Antibody Fv variants against a CdiI immunity protein domain

The target was a CdiI immunity protein domain-containing protein from Acidobacteriota: MSPMSSRRWPHLASLFGGYLHQDFTAEYGSAPRAVQAALTAVEADKGREVSAEWRRFLNLTQGMDLQARARLLRELAGGSWAPGDEREFEIVSVLMLAAGRL

The starting Fv, with its heavy chain (HC) and light chain (LC) each numbered sequentially: VH: EVQLVQSGAEVKKPGASVKVSCKASGYDFLIFGFHWVRQAPGQGLEWIGGIIPFLGRKKYRQKFQGRVTMTADTSTSTVYMELSSLRSEDTAVYYCARFGFGSLLSGSGSEFDVWGQGTLVTVSS VL: DVQVTQSPSSLSASVGDRVTITCRSSQSLSDGFGYNSLSWYLHKPGKAPQLLIYEVSNRASGVPDRFSGSGSGTDFTLTISSLQPEDFATYYCMQRGPSSLTFGQGTKVEIK

This is the structural model for those sequences.
């Protein structure tokens, strides 16, 4: 049983599949820009669902280092993406959390 | 270190408009949400609305819908609130505030952690 | 719209007293993941509001540990365990919901 299945993470899986696919760098330039595009495209209620799932991911992975979290996120993204460093993870995290605030 | 600095006091006549600015310094402006809260004399705090510049997203309290416009200029790290069709009841101190994060690792704390100094807007005939 | 109501509207207390302020919301503030978007602010005349407590019980940076928050669902409490001279102020709770943010009417804490 995969902890990173789309059935368990429907909103994150949808965002990753649509925007952090194998061609995301060519299309968006970077993962933060892909995430920004995704969150700009959805209605506020969908943004809150994404934000809630991201917060759940952070809590369930509390205490893990970036390498461990990146491996889980790569699995959910179908192999196409994982954060490359702490700064990328932080920027993505702020975007995900901010989307649920307004 | 982290500051929100607002424009100065304004005196306006009924029916006029006012535009208050709020300049952010000491952090990355792009990724935070910013809100406007006012306090009329003898009254409590009242939320007016908010803006998230990087998402182009705005939301206004229903009672202000149609009279308020919030904008941002990312090149100057400044957010603005414009309130039109002013009435004497709009006399208040207007504050800008940002949403902060208590911990990005747990996602807690998206509350008003930094406030501007306030801008007195007086509406009198 | 979610309403929040504070009790009491004002109180008189002495330095060293334990002070308790309650905030009740018209709807549950729980988000289904165990989080409640309820925060507490201190406000003194001529100064900007200051965040004290966020998400019910977390102290903001630099806030003394004599301030604590508790509660869930619809009922929330701010406690000042031993009131200090700088704590005489008006206190507000605030809820954040999907449609709007709402402050309580405020509780003025005055010196006896």
């Amino acid at each position: 049983m995969s902890p990173m299945s789309s059935r368990r993470w429907p909103h994150l899986a949808s965002l990753f599949g649509g925007y952090l696919h194998q061609d995301f760098t060519a299309e968006y330039g970077s993962a933060p820009r892909a995430v920004q595009a995704a969150l700009t495209a959805v209605e506020a209620d969908k943004g809150r669902e994404v934000s809630a799932e991201w917060r759940r991911f952070l809590n369930l992975t509390q205490g893990m280092d970036l390498q461990a979290r990146a491996r889980l996120l790569r699995e959910l993204a179908g192999g196409s993406w994982a954060p490359g460093d702490e700064r990328e993870f932080e920027i993505v995290s702020v975007l995900m959390l901010a989307a649920g605030r307004l | 270190e982290v500051q929100l600095v607002q424009s100065g006091a304004e005196v306006k006549k009924p029916g006029a408009s006012v535009k208050v600015s709020c300049k952010a310094s000491g952090y990355d402006f792009l990724i935070f949400g910013f809100h406007w809260v006012r306090q009329a004399p003898g009254q409590g705090l009242e939320w007016i609305g908010g803006i998230i510049p990087f998402l182009g997203r705005k939301k206004y309290r229903q009672k202000f819908q149609g009279r308020v416009t919030m904008t941002a200029d990312t090149s100057t790290s400044t957010v603005y609130m414009e309130l039109s069709s002013l009435r004497s009841e709009d006399t208040a101190v207007y504050y800008c505030a940002r949403f902060g994060f208590g911990s990005l690792l747990s996602g807690s704390g998206s509350e008003f952690d930094v406030w501007g100094q306030g801008t007195l807007v007086t509406v009198s005939s | 719209d979610v309403q929040v109501t504070q009790s009491p509207s004002s109180l008189s207390a002495s330095v060293g007293d334990r002070v308790t302020i309650t905030c009740r919301s018209s709807q549950s503030l729980s988000d289904g993941f165990g989080y409640n978007s309820l925060s507490w602010y201190l406000h003194k005349p001529g100064k900007a509001p200051q965040l004290l407590i966020y998400e019910v019980s977390n102290r903001a940076s630099g806030v003394p540990d004599r301030f604590s928050g508790s509660g869930s669902g619809t009922d929330f409490t701010l406690t000042i365990s031993s009131l200090q001279p700088e704590d005489f102020a008006t206190y507000y709770c605030m809820q954040r919901g999907p449609s709007s943010l709402t402050f309580g009417q405020g509780t003025k804490v005055e010196i006896k």

All structures here were generated by a model, and the binding effects were predicted from them rather than measured.

The first step, HC K59→D in CDR-H2, was predicted to bind worse than the starting design, which stayed the reference. The lysine had rested against target L102, close to the like charge of target R48. An acid might seem a better neighbour for that arginine, but the variant could not be placed reliably. Losing the lysine's long aliphatic stem may have outweighed any charge benefit.

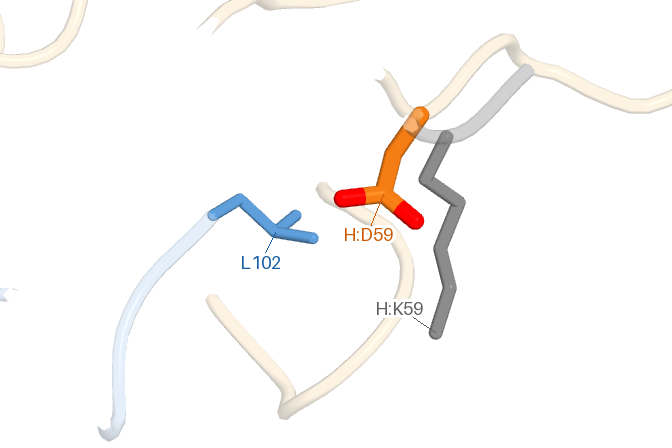
HC K59→D near target L102, with the old side chain gray, the new one orange and the target blue. These views use one predicted model apiece and draw its polar contacts as dashes; the discussion ignores those that don't recur across predictions.

Applied to the reference, HC G50→V + K58→S in CDR-H2 disfavored predicted binding. HC G50 had only grazed target L102, and HC K58 had no consistent partner. With no dependable pose for the variant and neither mutation tried alone, the loss could not be assigned to either.

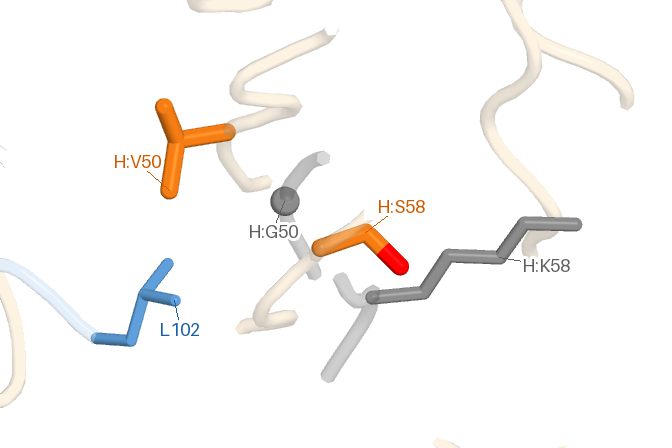
HC G50→V + K58→S, shown with target L102.

With HC L55→H in place, the binder was computed to underperform the reference. This CDR-H2 leucine had sat against target L39 and A99. The histidine's placement was uncertain, but a polar ring plausibly made a poor match for that small hydrophobic patch.

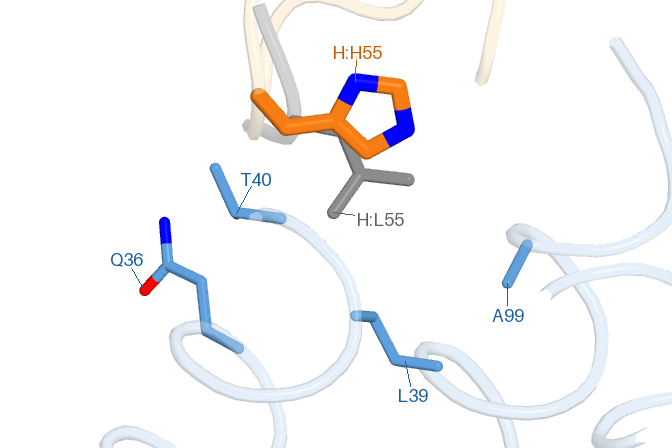
HC L55→H laid onto the earlier pose, with target Q36, L39, T40 and A99.

The HC E111→Y mutation in CDR-H3 compromised predicted affinity. The glutamate had made no lasting contact with the target, and the tyrosine variant gave no trustworthy pose, so the contacts left this loss unexplained.

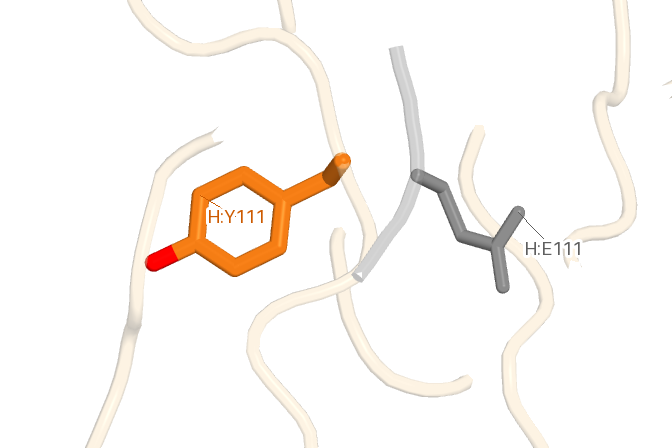
HC E111→Y, with no target residue close enough to draw.

Relative to the reference, HC L104→Y in CDR-H3 was predicted to bind better, and it was carried forward. The leucine had touched target E90 and V94, with a backbone hydrogen bond to target S93. The tyrosine instead met target F89, and the pose shifted. HC L55, R57 and L105 gained packing against target A98, A99 and E90, respectively. Meanwhile HC R57 lost its hydrogen bonds to the target backbone at L39 and V42, and HC G107 lost its bond to target R55. The aromatic pairing may have helped, though its effect could not be separated from the wider rearrangement.

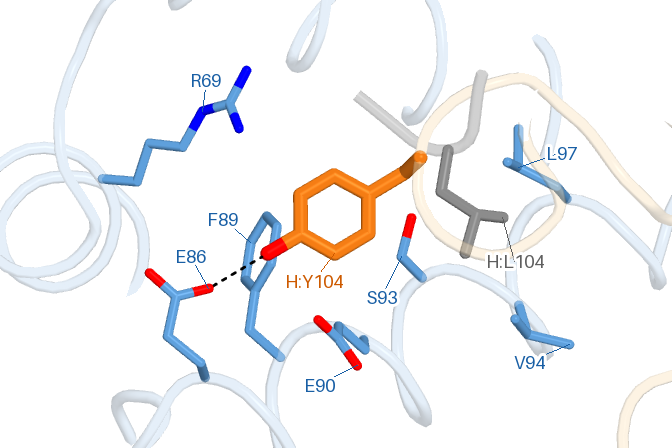
HC L104→Y among target residues including E86, F89, E90, S93 and V94.

Applied to this new reference, HC G56→D in CDR-H2 was binding-neutral in the model and was not kept. The glycine had no regular partner, and the aspartate only brushed target T40, suggesting room for a charge but little for it to do.

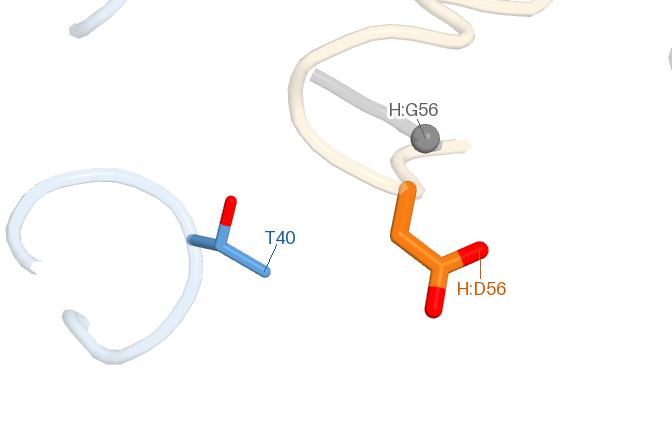
HC G56→D beside target T40.

With HC L105→N in CDR-H3, the binder was expected to match the reference, so leucine stayed. Packing against target E90 and V94 gave way to backbone and side-chain hydrogen bonds with target R69. The pose shifted too: among other changes, HC F101 reached target V94 while HC L55 left target A98. The gains and losses apparently cancelled.

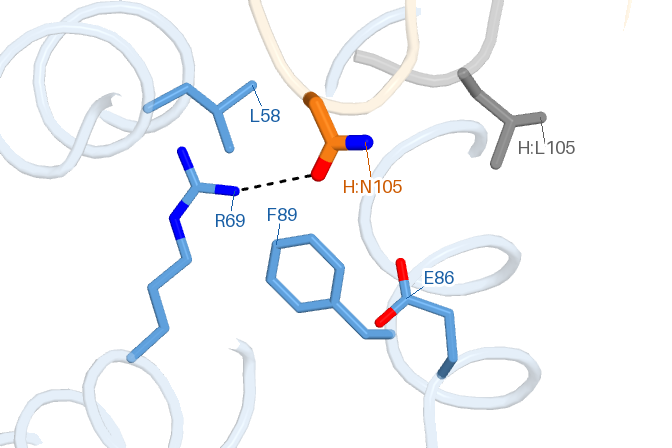
HC L105→N with target L58, R69, E86 and F89, the old binder laid onto the new pose.

The LC G32→L mutation in CDR-L1 left predicted affinity about unchanged and was dropped. Neither residue engaged the target consistently, so the added hydrophobic surface probably went unused. Next door, LC F33 traded a backbone hydrogen bond to target R55 for packing against target R56.

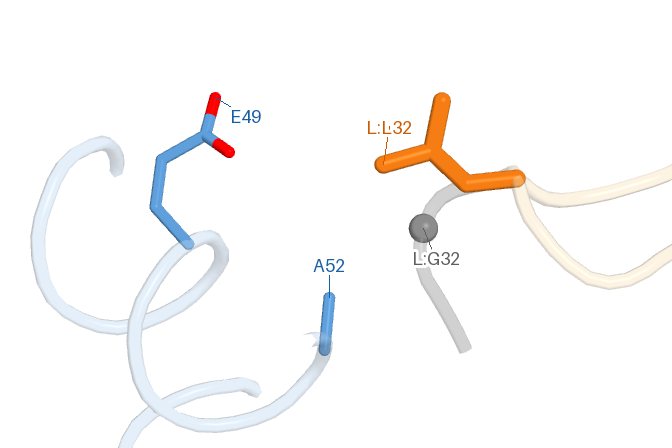
LC G32→L with target E49 and A52, the old binder laid onto the new pose.

Compared with the reference, HC F54→I in CDR-H2 was modelled to bind better, and the variant took its place. Isoleucine kept the backbone hydrogen bond to target Q36 and the contacts with target V94 and L95, giving up target A98. HC I52 moved from target L102 to R101, and HC F101 gained target V94. A smaller, branched side chain may have let the neighbouring residues settle more comfortably on this helix.

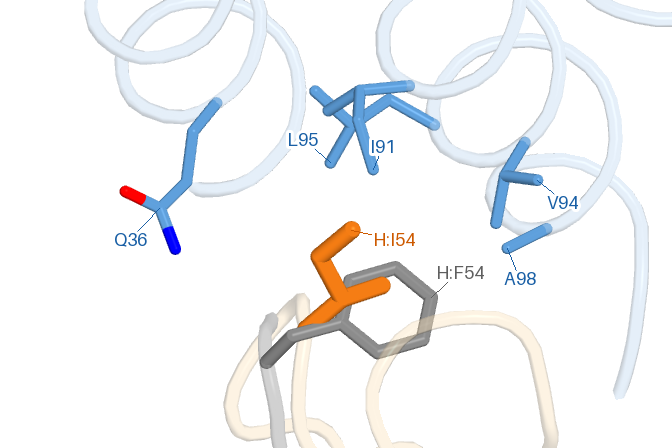
HC F54→I with target Q36, I91, V94, L95 and A98.

Introduced next, HC R57→G in CDR-H2 disfavored computed binding. The arginine had hydrogen-bonded to the target backbone at A98 and A99 and leaned on A99, whereas glycine held on to nothing. Backbone carbonyls near a helix end are good partners for arginine, so losing them was a likely cost. Some contacts appeared elsewhere, but HC L55 also lost target L39, and HC G100 its hydrogen bond to target R101.

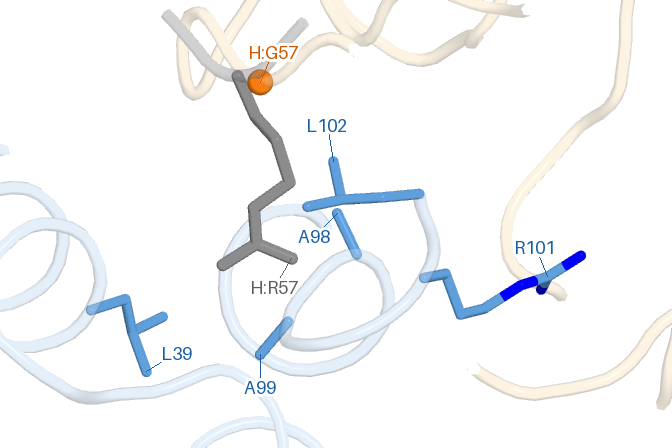
HC R57→G with target L39, A98, A99, R101 and L102.

With LC F33→M in CDR-L1, the binder matched the reference in the prediction, and phenylalanine was retained. Both residues made a backbone hydrogen bond to target R55, an interaction that presumably did not need the ring.

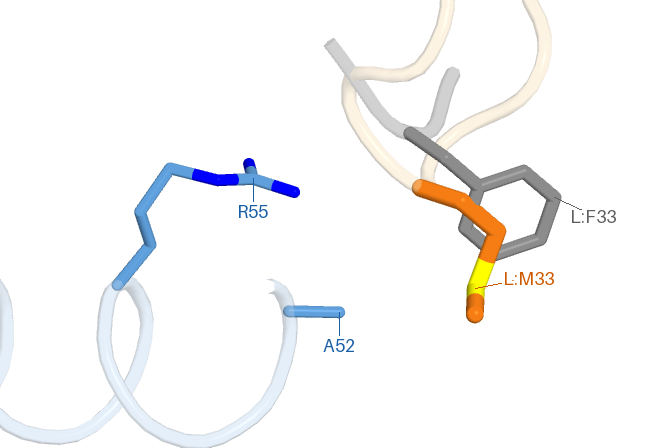
LC F33→M beside target A52 and R55.

The HC L55→F mutation in CDR-H2 compromised modelled affinity. Phenylalanine kept the leucine's contacts with target L39, L95 and A98 and added target Q36 and A99. However, the salt bridge from HC D28 to target R87 disappeared, as did the hydrogen bond from HC G100 to target R101. Together with the histidine result, this suggested that the site suited leucine's shape better than a rigid ring, even one that touched more of the target.

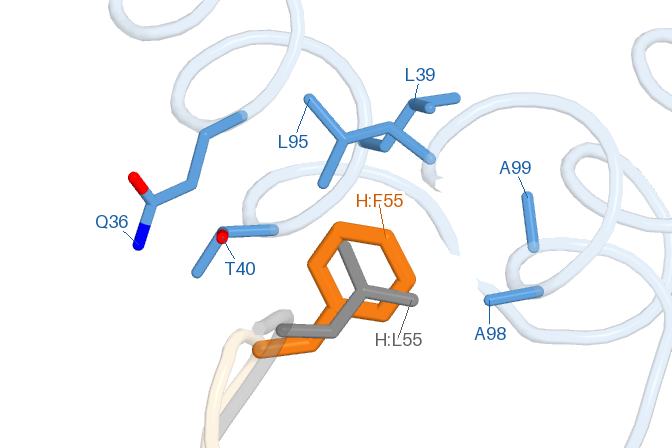
HC L55→F with target Q36, L39, T40, L95, A98 and A99.

Relative to the reference, HC F99→D in CDR-H3 was predicted to bind about the same, and it was set aside. Packing against target R101 became a salt bridge, but HC G100 and S110 both lost backbone hydrogen bonds to that arginine. The charge pair may only have paid for what was given up.

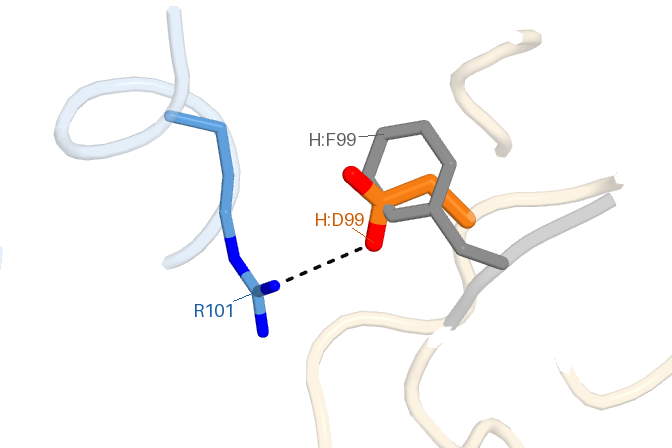
HC F99→D beside target R101.

Applied to the same reference, HC F99→E strongly favored predicted binding and was carried forward. Glutamate also replaced the ring's contact with a salt bridge to target R101. HC S110 again lost its backbone hydrogen bond to the arginine, but HC G100 kept its own and HC F101 gained one. Since aspartate offered the same charge, the likely difference was reach: an extra methylene may have let the acid and the loop backbone hold the arginine together.

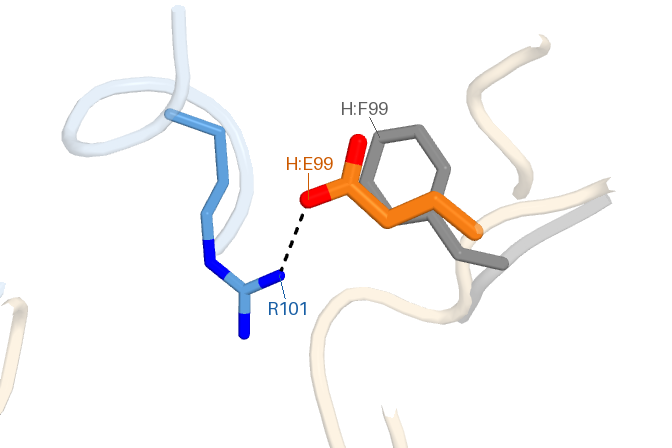
HC F99→E beside target R101.

With HC I31→L + LC F33→L in place, the binder was computed to outperform the reference and replaced it. In CDR-H1, HC L31 kept the contact with target V94 and added target E90. In CDR-L1, LC L33 did what phenylalanine had done, touching target A52 and making a backbone hydrogen bond to target R55. The visible change was on the HC side, but neither mutation was tried alone, so the credit belonged to the pair.

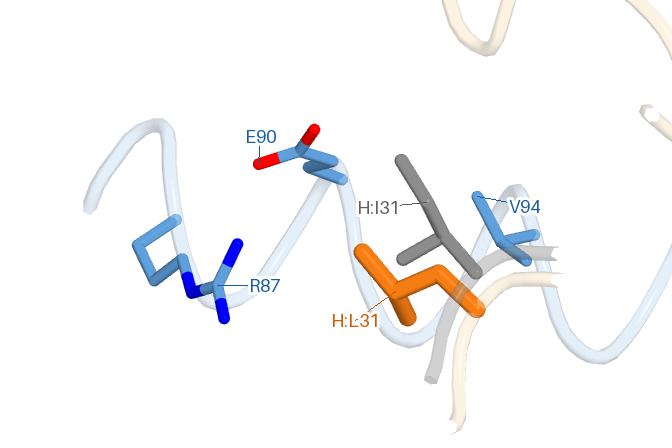
HC I31→L with target R87, E90 and V94.

The HC F101→N mutation in CDR-H3 reduced expected affinity and was not kept. The ring had spanned target V94, L97, A98 and R101, and the residue had also made a backbone hydrogen bond to that arginine. Asparagine retained only target V94, and was probably too small and polar to cover this largely hydrophobic helix face.

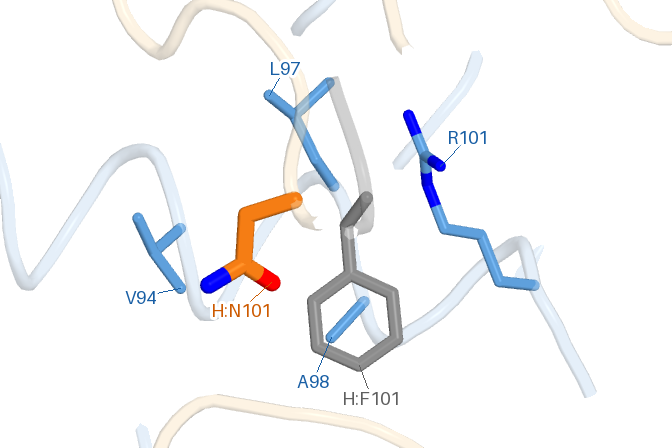
HC F101→N with target V94, L97, A98 and R101.

The best design overall combined HC I31→L + F54→I + F99→E + L104→Y with LC F33→L, and was predicted to bind far better than the start, with a confidently modelled interface: VH: EVQLVQSGAEVKKPGASVKVSCKASGYDFLLFGFHWVRQAPGQGLEWIGGIIPILGRKKYRQKFQGRVTMTADTSTSTVYMELSSLRSEDTAVYYCAREGFGSYLSGSGSEFDVWGQGTLVTVSS VL: DVQVTQSPSSLSASVGDRVTITCRSSQSLSDGLGYNSLSWYLHKPGKAPQLLIYEVSNRASGVPDRFSGSGSGTDFTLTISSLQPEDFATYYCMQRGPSSLTFGQGTKVEIK

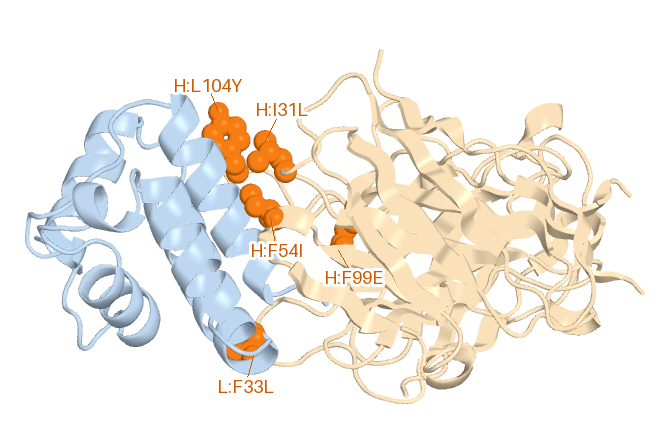
The final complex, with the target pale blue, the binder pale orange and side chains that differ from the start as orange spheres.

The predictions favored a binder that covered the target helix running from E86 to G100 and held R101 just beyond it. That called for glutamate at HC 99, supported by the backbone of HC G100 and F101; the shorter aspartate brought no gain. A large hydrophobic side chain suited HC 101, and tyrosine suited HC 104, where it lay against target F89 and hydrogen-bonded to target E86 in the final model.

In CDR-H2, the predictions preferred aliphatic residues at HC 54 and 55, arginine at HC 57 to bond with the target backbone, and lysine at HC 59 against target L102. The leucines at HC 31 and LC 33 were favored as a pair, while the mutations tried at HC 56, HC 105 and LC 32 made little difference. The changes to avoid were rings at HC 55, shortening HC 57 or 101, aspartate at HC 59 and, for less clear reasons, HC E111→Y and HC G50→V + K58→S.